# A minibinder against a DUF1569 domain-containing protein

The surface this binder covers is a largely hydrophobic helical stretch, the loop that follows it, and a neighboring patch rich in histidine. It belongs to a DUF1569 domain-containing protein from Calditrichota bacterium.

Target sequence: MSDIRNSTVRATILDRIARLTPEAQRQWGKMTVSQMVCHCTDQMRIALGEKTAADFGNFLHKTIIKYLVINVIRAPKGKIKTISELDQDREGTPPVNFESDKQLLVDIIEKFIQRSETGTFTAHPVFGKMTNEEWGKLAYKHLDHHLEQFGV

The starting minibinder has 63 residues and meets the target through two helices and a C-terminal tail: METERERRERLARIFIRIVIILLELNEKRNDGDADDDDERIMDRATDLLFEVLRESGFDPNIF

Computed backbone of the complex, before any changes:
């Protein structure tokens, strides 16, 4: 399973981000490309402790479901709700300017990598405590899912 | 007419079967033996997993 901490994997993700345009069309779901960029940045903020969310995961989320999501399955397209703090219709960080929002995403990915080399991440609001490897795999999976959502 | 207890038991049984299927297919994938049919089954089992979680009140806000 791919991990954003791997430099080759990360370079591919960054290239795909660079190819996003304000006119990119979603292939599923309800977000605009600008909203998707902000949504991805907010998940990275949660990992870094820069945005907080209430813990609502139960025992199954923190054990079996965490394992399956990180290691086994691909994210289903258009069938998953997000938490309020990441939801672009609720408490998600709204778009301001596409190019600056895209640059923030690039910058926070770099910040994530620096944290993974020197420390640990915040617990996931659904999955609970996660290792740097687990966060690295989840971050890749989340970015890959949403980049695919917009054709890149 | 299905009671709420019977409904939860049925959903739990379905959940366990889906988990077993996913784990077996994942081992096959890791061994290099999974084909396109196996991947399609994995995708359908994943869709069912999220449906069962939603029906069980475990809203899967993963992303």
């Amino acid at each position: 399973m791919s991990d954003i901490r791997n430099s080759t994997v990360r370079a591919t993700i960054l290239d795909r981000i660079a190819r996003l345009t304000p006119e990119a069309q979603r292939q599923w779901g309800k977000m605009t490309v600008s909203q998707m960029v902000c949504h991805c940045t907010d998940q990275m903020r949660i990992a870094l402790g820069e945005k907080t969310a209430a813990d609502f995961g139960n025992f199954l989320h923190k054990t079996i479901i965490k394992y399956l999501v990180i290691n086994v399955i691909r994210a289903p397209k258009g069938k998953i709700k997000t938490i309020s703090e990441l939801d672009q219709d609720r408490e998600g960080t709204p778009p301001v300017n596409f190019e600056s929002d895209k640059q923030l995403l690039v910058d926070i990915i770099e910040k994530f990598i620096q944290r993974s080399e020197t420390g640990t991440f915040t617990a996931h609001p659904v999955f609970g405590k996660m290792t740097n490897e687990e966060w690295g795999k989840l971050a890749y999976k989340h970015l890959d899912h949403h980049l695919e959502q917009f054709g890149v | 007419m299905e009671t709420e207890r019977e409904r939860r038991e049925r959903l739990a049984r379905i959940f366990i079967r889906i988990v077993i299927i996913l784990l077996e297919l994942n081992e096959k994938r890791n061994d290099g033996d999974a084909d396109d049919d196996d991947e399609r089954i994995m995708d359908r089992a994943t869709d069912l997993l999220f449906e069962v979680l939603r029906e069980s009140g475990f809203d899967p806000n993963i992303f």

All structures and binding effects here come from computation, not measurement. Each design is made from the running best and compared with it. Target residues are labeled as such, and all others are the binder's.

## The second helix and the tail

The first design is D47F+F58I. D47 only grazes target P76, while F58 in the tail rests on target N58, L60 and H61. This binder is predicted to bind about as avidly as the running best, the starting design, which stays. F47 reaches target K79, and I58 keeps only target H61. Either the changes offset each other or the ring at 58 contributes little.

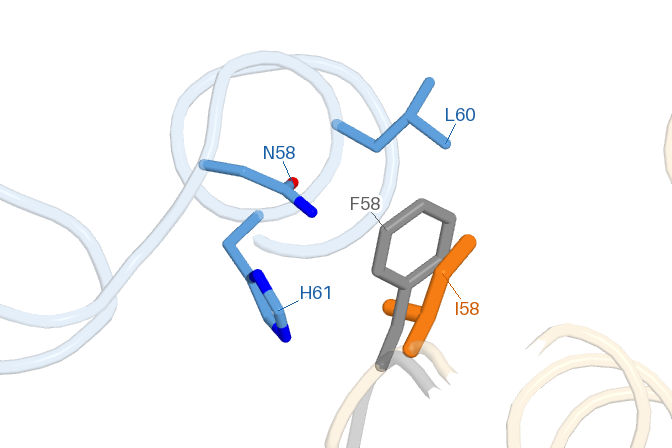
F58I beside target N58, L60 and H61, with the old side chain gray, the new one orange and target residues blue. Each close-up shows one of several predicted models, with close polar atoms joined by dashes; only those that persist from model to model count as bonds in the text.

F50M+N61T changes F50, which covers target I73, P76 and I80, and N61, which lies against target K81. Built from the running best, it is modelled as neither stronger nor weaker and is set aside. Both new side chains merely skim the target. F15 picks up target I65, which may compensate.

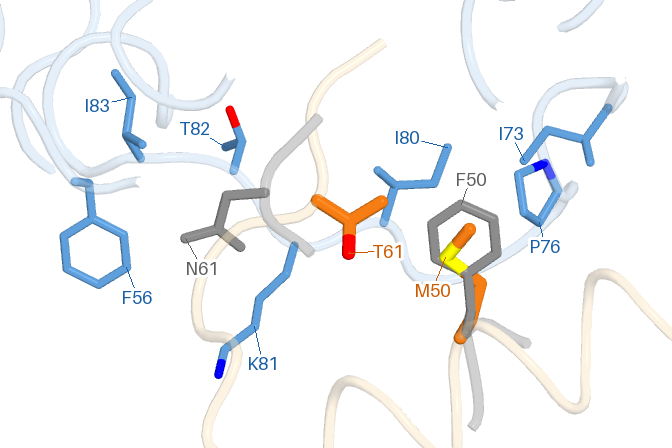
N61T and F50M with target I73, P76, K81 and T82.

In M42R+T46I, M42 starts at the fringe of target V72, and T46 sits against target I73 and P76. The variant is predicted to bind far worse and is dropped. No reliable complex emerges, so contacts cannot explain the loss. A charge beside valine or extra bulk at 46 could be responsible.

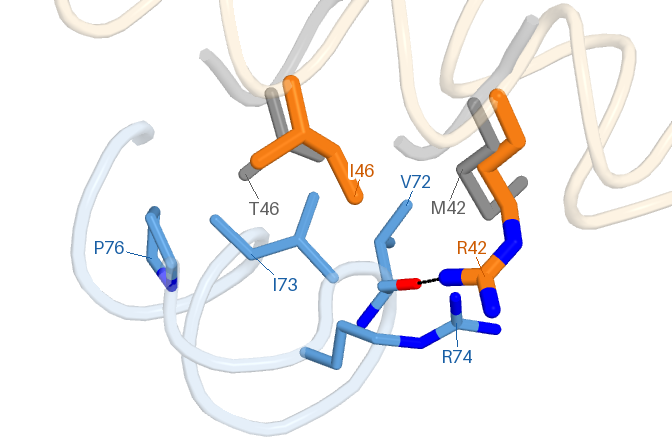
T46I and M42R near target V72, I73, R74 and P76.

F50Y+N61L returns to the ring over target I73, P76 and I80 and the asparagine at target K81. Think of it as a neutral edit for predicted binding, and one that is not kept. Y50 holds target I73 and P76, and L61 spreads over target F56, K81, T82, I83 and V126. I62 loses target F127, so the wider coverage may come at a neighbor's expense.

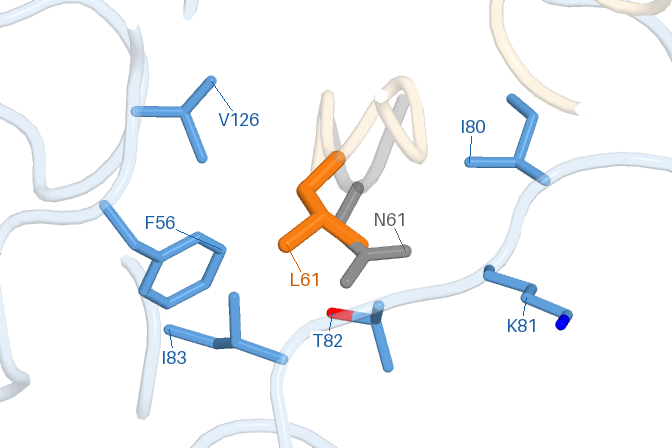
N61L among target F56, K81, T82, I83 and V126.

## Both helices and the hydrophobic face

R29Y+F50L replaces R29, which hydrogen-bonds to the backbone of target V72, and the ring of F50 at target I73, P76 and I80. Should it be adopted, the target is expected to be held far more weakly, so it is left behind. Y29 finds no lasting partner, and L50 loses target I73. The missing hydrogen bond may matter, though the two swaps are not separated.

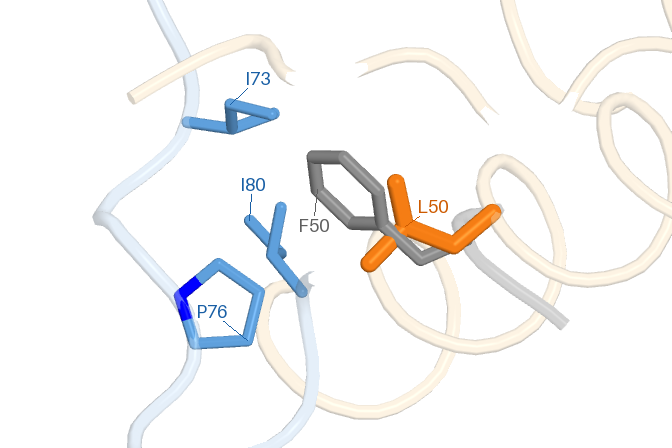
F50L beside target I73, P76 and I80.

F15L+I62R alters F15, which brushes target I64, and I62, which nestles against target V69 and F127. The modelled binder is far looser than the running best and is discarded. L15 skims target L60, R62 lies against target F56 instead, and F63 loses target H142. A charged side chain probably suits the hydrophobic site of I62 poorly, unsettling the tail.

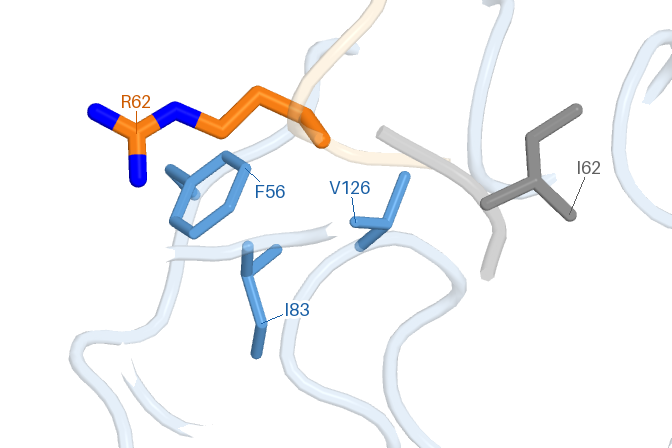
I62R with target F56, I83 and V126, the old binder superposed on the new pose.

T46S+L53K changes two residues of the second helix: T46 at target I73 and P76, and L53 at target I65. By prediction, this binder should bind far less avidly than the running best, and it is not kept. There is no trustworthy pose to inspect. Plausibly, serine gives up a useful methyl group, or lysine brings charge onto a nonpolar surface.

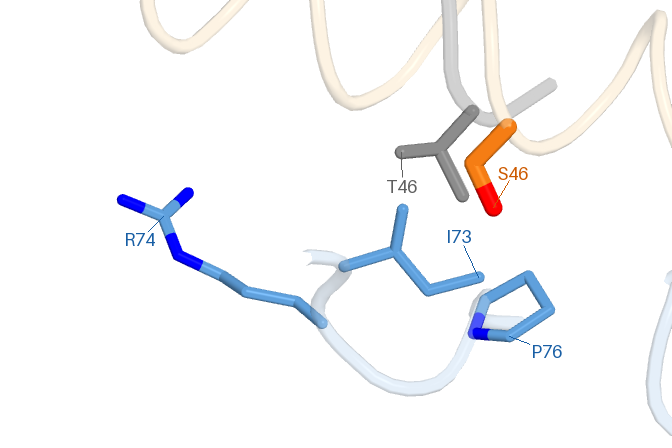
T46S near target I73, R74 and P76.

L22I+R29K makes conservative swaps in the first helix, where L22 touches target L68 and I73 and R29 bonds to the backbone of target V72. Toward the target it is the weaker binder in the model, so the running best stands. I22 keeps only target I73, K29 makes no stable contact, and L23 loses target Y67. Similar chemistry apparently does not guarantee the same reach or shape.

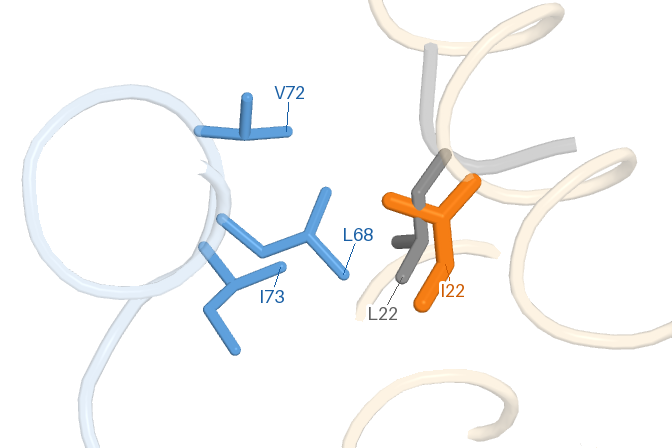
L22I beside target L68, V72 and I73.

R29Y+D47A replaces the arginine bonded to target V72 and the aspartate at the edge of target P76. The variant is predicted to bind worse and is dropped. Neither new residue engages the target consistently. Every design so far without R29 loses its backbone bond and some predicted binding, which suggests that the bond helps, though each carries a second swap.

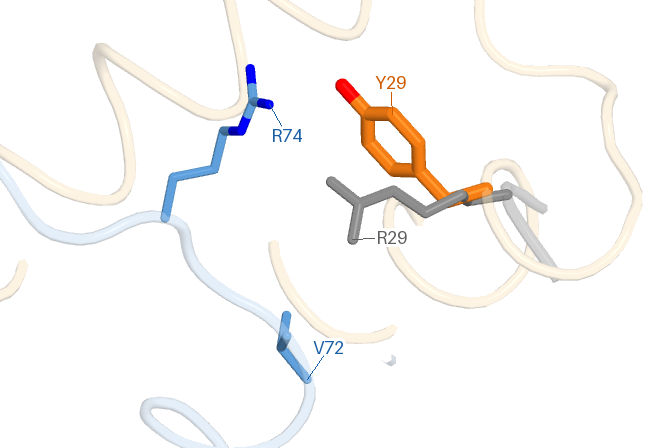
R29Y near target V72 and R74.

T46L+P60L changes T46, against target I73 and P76, and P60, which has no persistent target contact. It amounts to a large downgrade in predicted binding and is not kept. The complex is too uncertain for its contacts to explain this. Isoleucine, serine and leucine at 46 have all accompanied such a result, hinting that threonine's size and hydroxyl suit this spot, although none is tested alone.

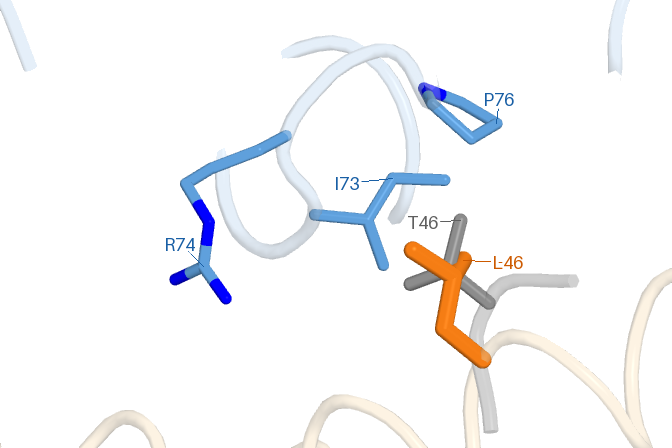
T46L near target I73, R74 and P76.

## The tail and the target's loop

F58N+D59P swaps F58, lying on target N58, L60 and H61, and D59, which grazes target F56 and H61. With it adopted, the target is expected to be held more tightly, and it becomes the running best. Binder N58 hydrogen-bonds to target N58 and still touches target L60, while both new residues make backbone hydrogen bonds to target H61. Polar partners here seem to welcome such bonds, and proline may stiffen the tail, but the credit belongs to the pair.

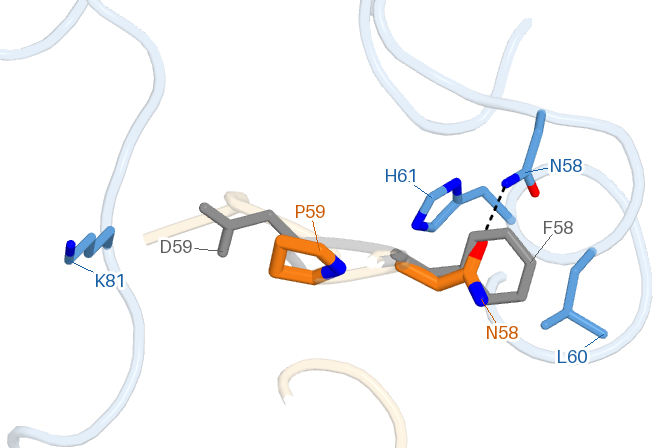
F58N and D59P with target N58, L60, H61 and K81.

D47E+F63R changes D47, still marginal at target P76, and F63, now seated among target A75, I80, K141, H142 and H145. The result is likely a looser binder than the running best, by prediction, and is set aside. E47 forms a salt bridge with target K79. R63 keeps target I80 and makes a backbone bond to target T82, but leaves the lysine and histidines. The lost aromatic packing probably outweighs the new bridge.

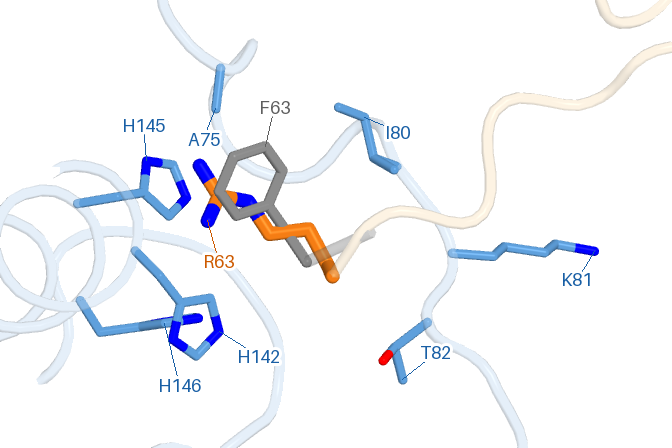
F63R with target A75, I80, T82, H142 and H145.

F15W+I62W enlarges F15, now on target L60, I64 and I65, and I62, which touches target V69, V126 and F127 and pairs backbones with target K81. This binder should, in the model, bind far less avidly than the running best, and it is dropped. W15 keeps the same partners. W62 trades target V126 for I80, and the backbone bonds to target K81 and H61 disappear. Tryptophan at 62 may be bulky enough to displace the tail.

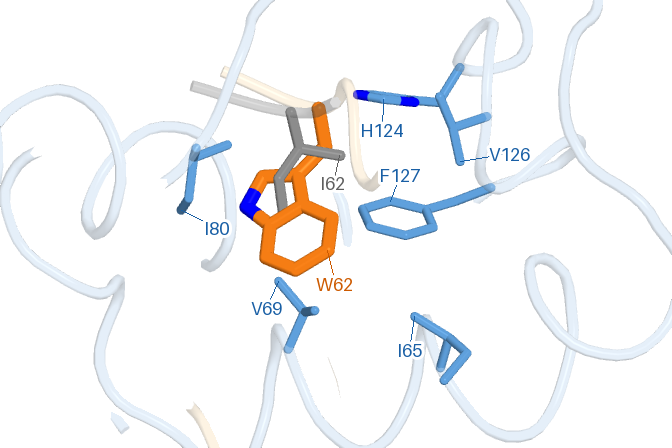
I62W among target V69, I80, V126 and F127.

F50Y+P60V alters F50, over target I73, P76 and I80, and P60, which lightly touches target H61, I65 and V126. It is computed to be the stronger binder and becomes the running best. Y50 contacts target I73, A75 and P76 and hydrogen-bonds to the backbone of target R74. D43, T46 and D47 also gain contacts with that arginine, D47 through a salt bridge. V60 only skims target I65, V69, I80 and F127.

Tyrosine brought neither this bond nor a predicted gain in F50Y+N61L, so context appears to matter. Removing the proline may let the tail and helix settle differently.

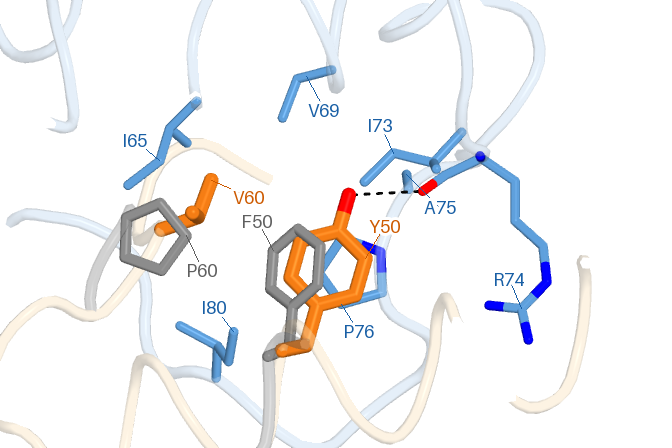
F50Y and P60V with target I65, V69, I73, R74, A75 and P76.

## The C-terminus and the histidine patch

N26K+F63W changes N26, against target V72, and F63, now surrounded by target V69, A75, P76, K141, H142 and H145. The variant is predicted to bind about as well and is not kept. W63 retains those neighbors and adds a backbone bond to target H39. K26 bonds to the backbone of target N71, while R29 loses its bond to target V72, so one may stand in for the other.

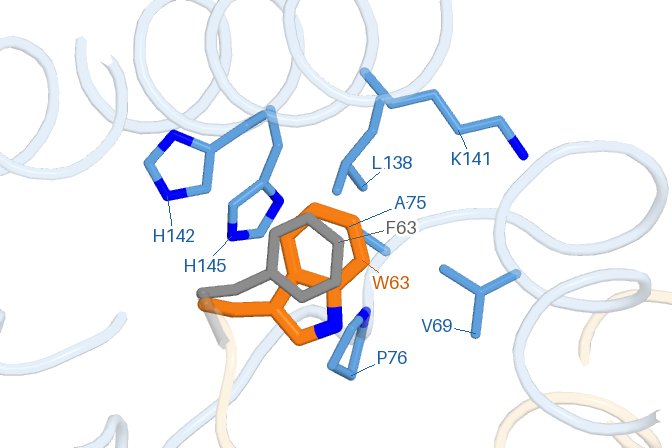
F63W among target V69, A75, P76, K141, H142 and H145.

M42L+F63W pairs the same swap at the histidine patch with a change to M42, which now rests on target V72. Think of it as neutral for modelled binding, leaving the running best in place. L42 loosens its contact with target V72, and L22 regains target L68. W63 again bonds to target H39, but N61 loses a backbone bond to target T82, perhaps an even trade.

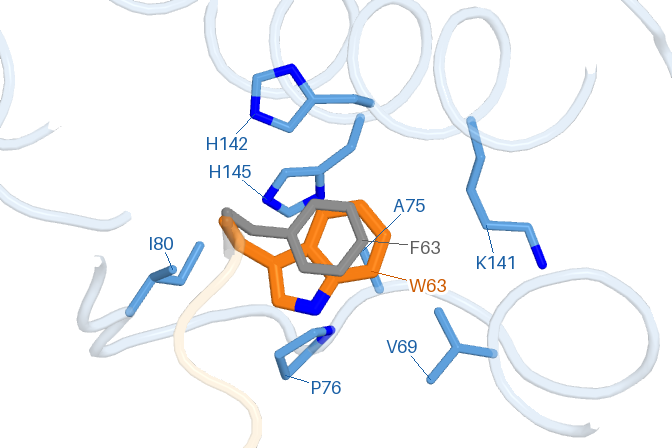
F63W with target V69, P76, I80, H142 and H145.

E39D+F63W shortens binder E39, which has no regular target partner, and again replaces the ring beside target H142 and H145. The target is expected to be held equally tightly, and the swaps are not adopted. D39 stays clear of the target, making this the closest look at W63 alone. Its backbone bonds to target H39 and T82 may be offset by those lost from N61 and I62.

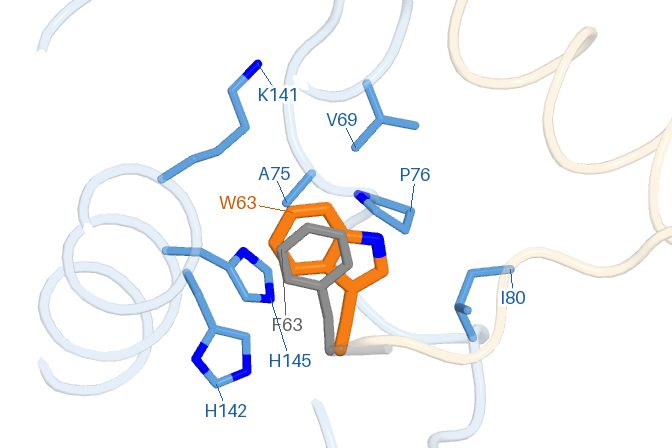
F63W beside target A75, I80, K141, H142 and H145.

P59Q+F63W changes P59, whose backbone bonds to target H61, along with F63 in its pocket. Predicted binding is on par with the running best, which stays. Q59 preserves the bond, and W63 keeps the phenylalanine's neighbors. The proline ring therefore seems dispensable at 59.

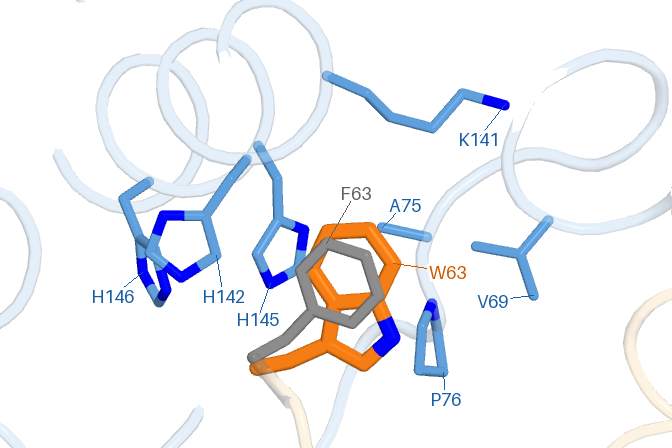
F63W with target V69, P76, H142, H145 and H146.

I62V+F63W enlarges F63 at the histidines and trims I62, which now touches target H124, V126, F127 and L138 and has a backbone bond to target H142. This binder is predicted to bind as avidly as the running best and is not kept. V62 loses target L138 and H142, while W63 adds target I80 and backbone bonds to target H39 and H146. A slightly smaller hydrophobic residue seems acceptable at 62, at least beside tryptophan.

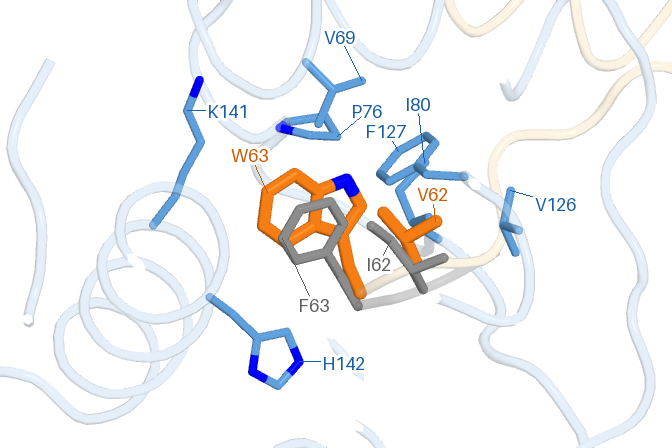
F63W and I62V with target V69, V126, F127, K141 and H142.

## The interface as a whole

The best design overall carries F50Y+F58N+D59P+P60V. Its interface is modelled with confidence, and it is predicted to bind far better than the starting design.

Final sequence: METERERRERLARIFIRIVIILLELNEKRNDGDADDDDERIMDRATDLLYEVLRESGNPVNIF

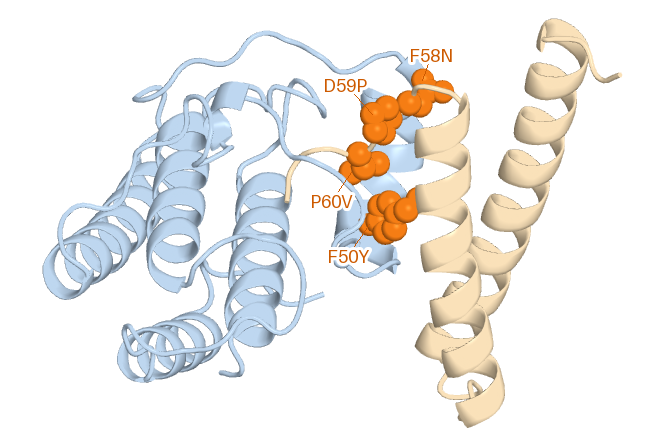
The final complex, with the target pale blue, the binder pale orange and side chains that differ from the start as orange spheres.

Since every design changes two residues, preferences at single positions remain inferences. Along the target's helical stretch and the start of its loop, the predictions favor keeping a nonpolar face: F15, V19, L22, L23 and L53 against target I64, I65, Y67 and I73. They also favor R29 for bonding to the backbone of target V72.

At target I73 through P76, the favored arrangement is threonine at 46, tyrosine at 50, and aspartates at 43 and 47 pairing with target R74. In the tail, it is asparagine at 58, a backbone at 59 able to bond to target H61, and valine at 60 in company with Y50. Position 62 suits a modest branched hydrophobic residue against target V126 and F127, and 63 suits phenylalanine or tryptophan against target K141, H142 and H145.

The predictions argue against replacing T46 or R29, putting arginine or tryptophan at 62, and giving up the ring at 63. Positive charge at 42 or 53 is also suspect. Extra contacts alone are a poor guide, since gains at one residue often come with losses at its neighbors.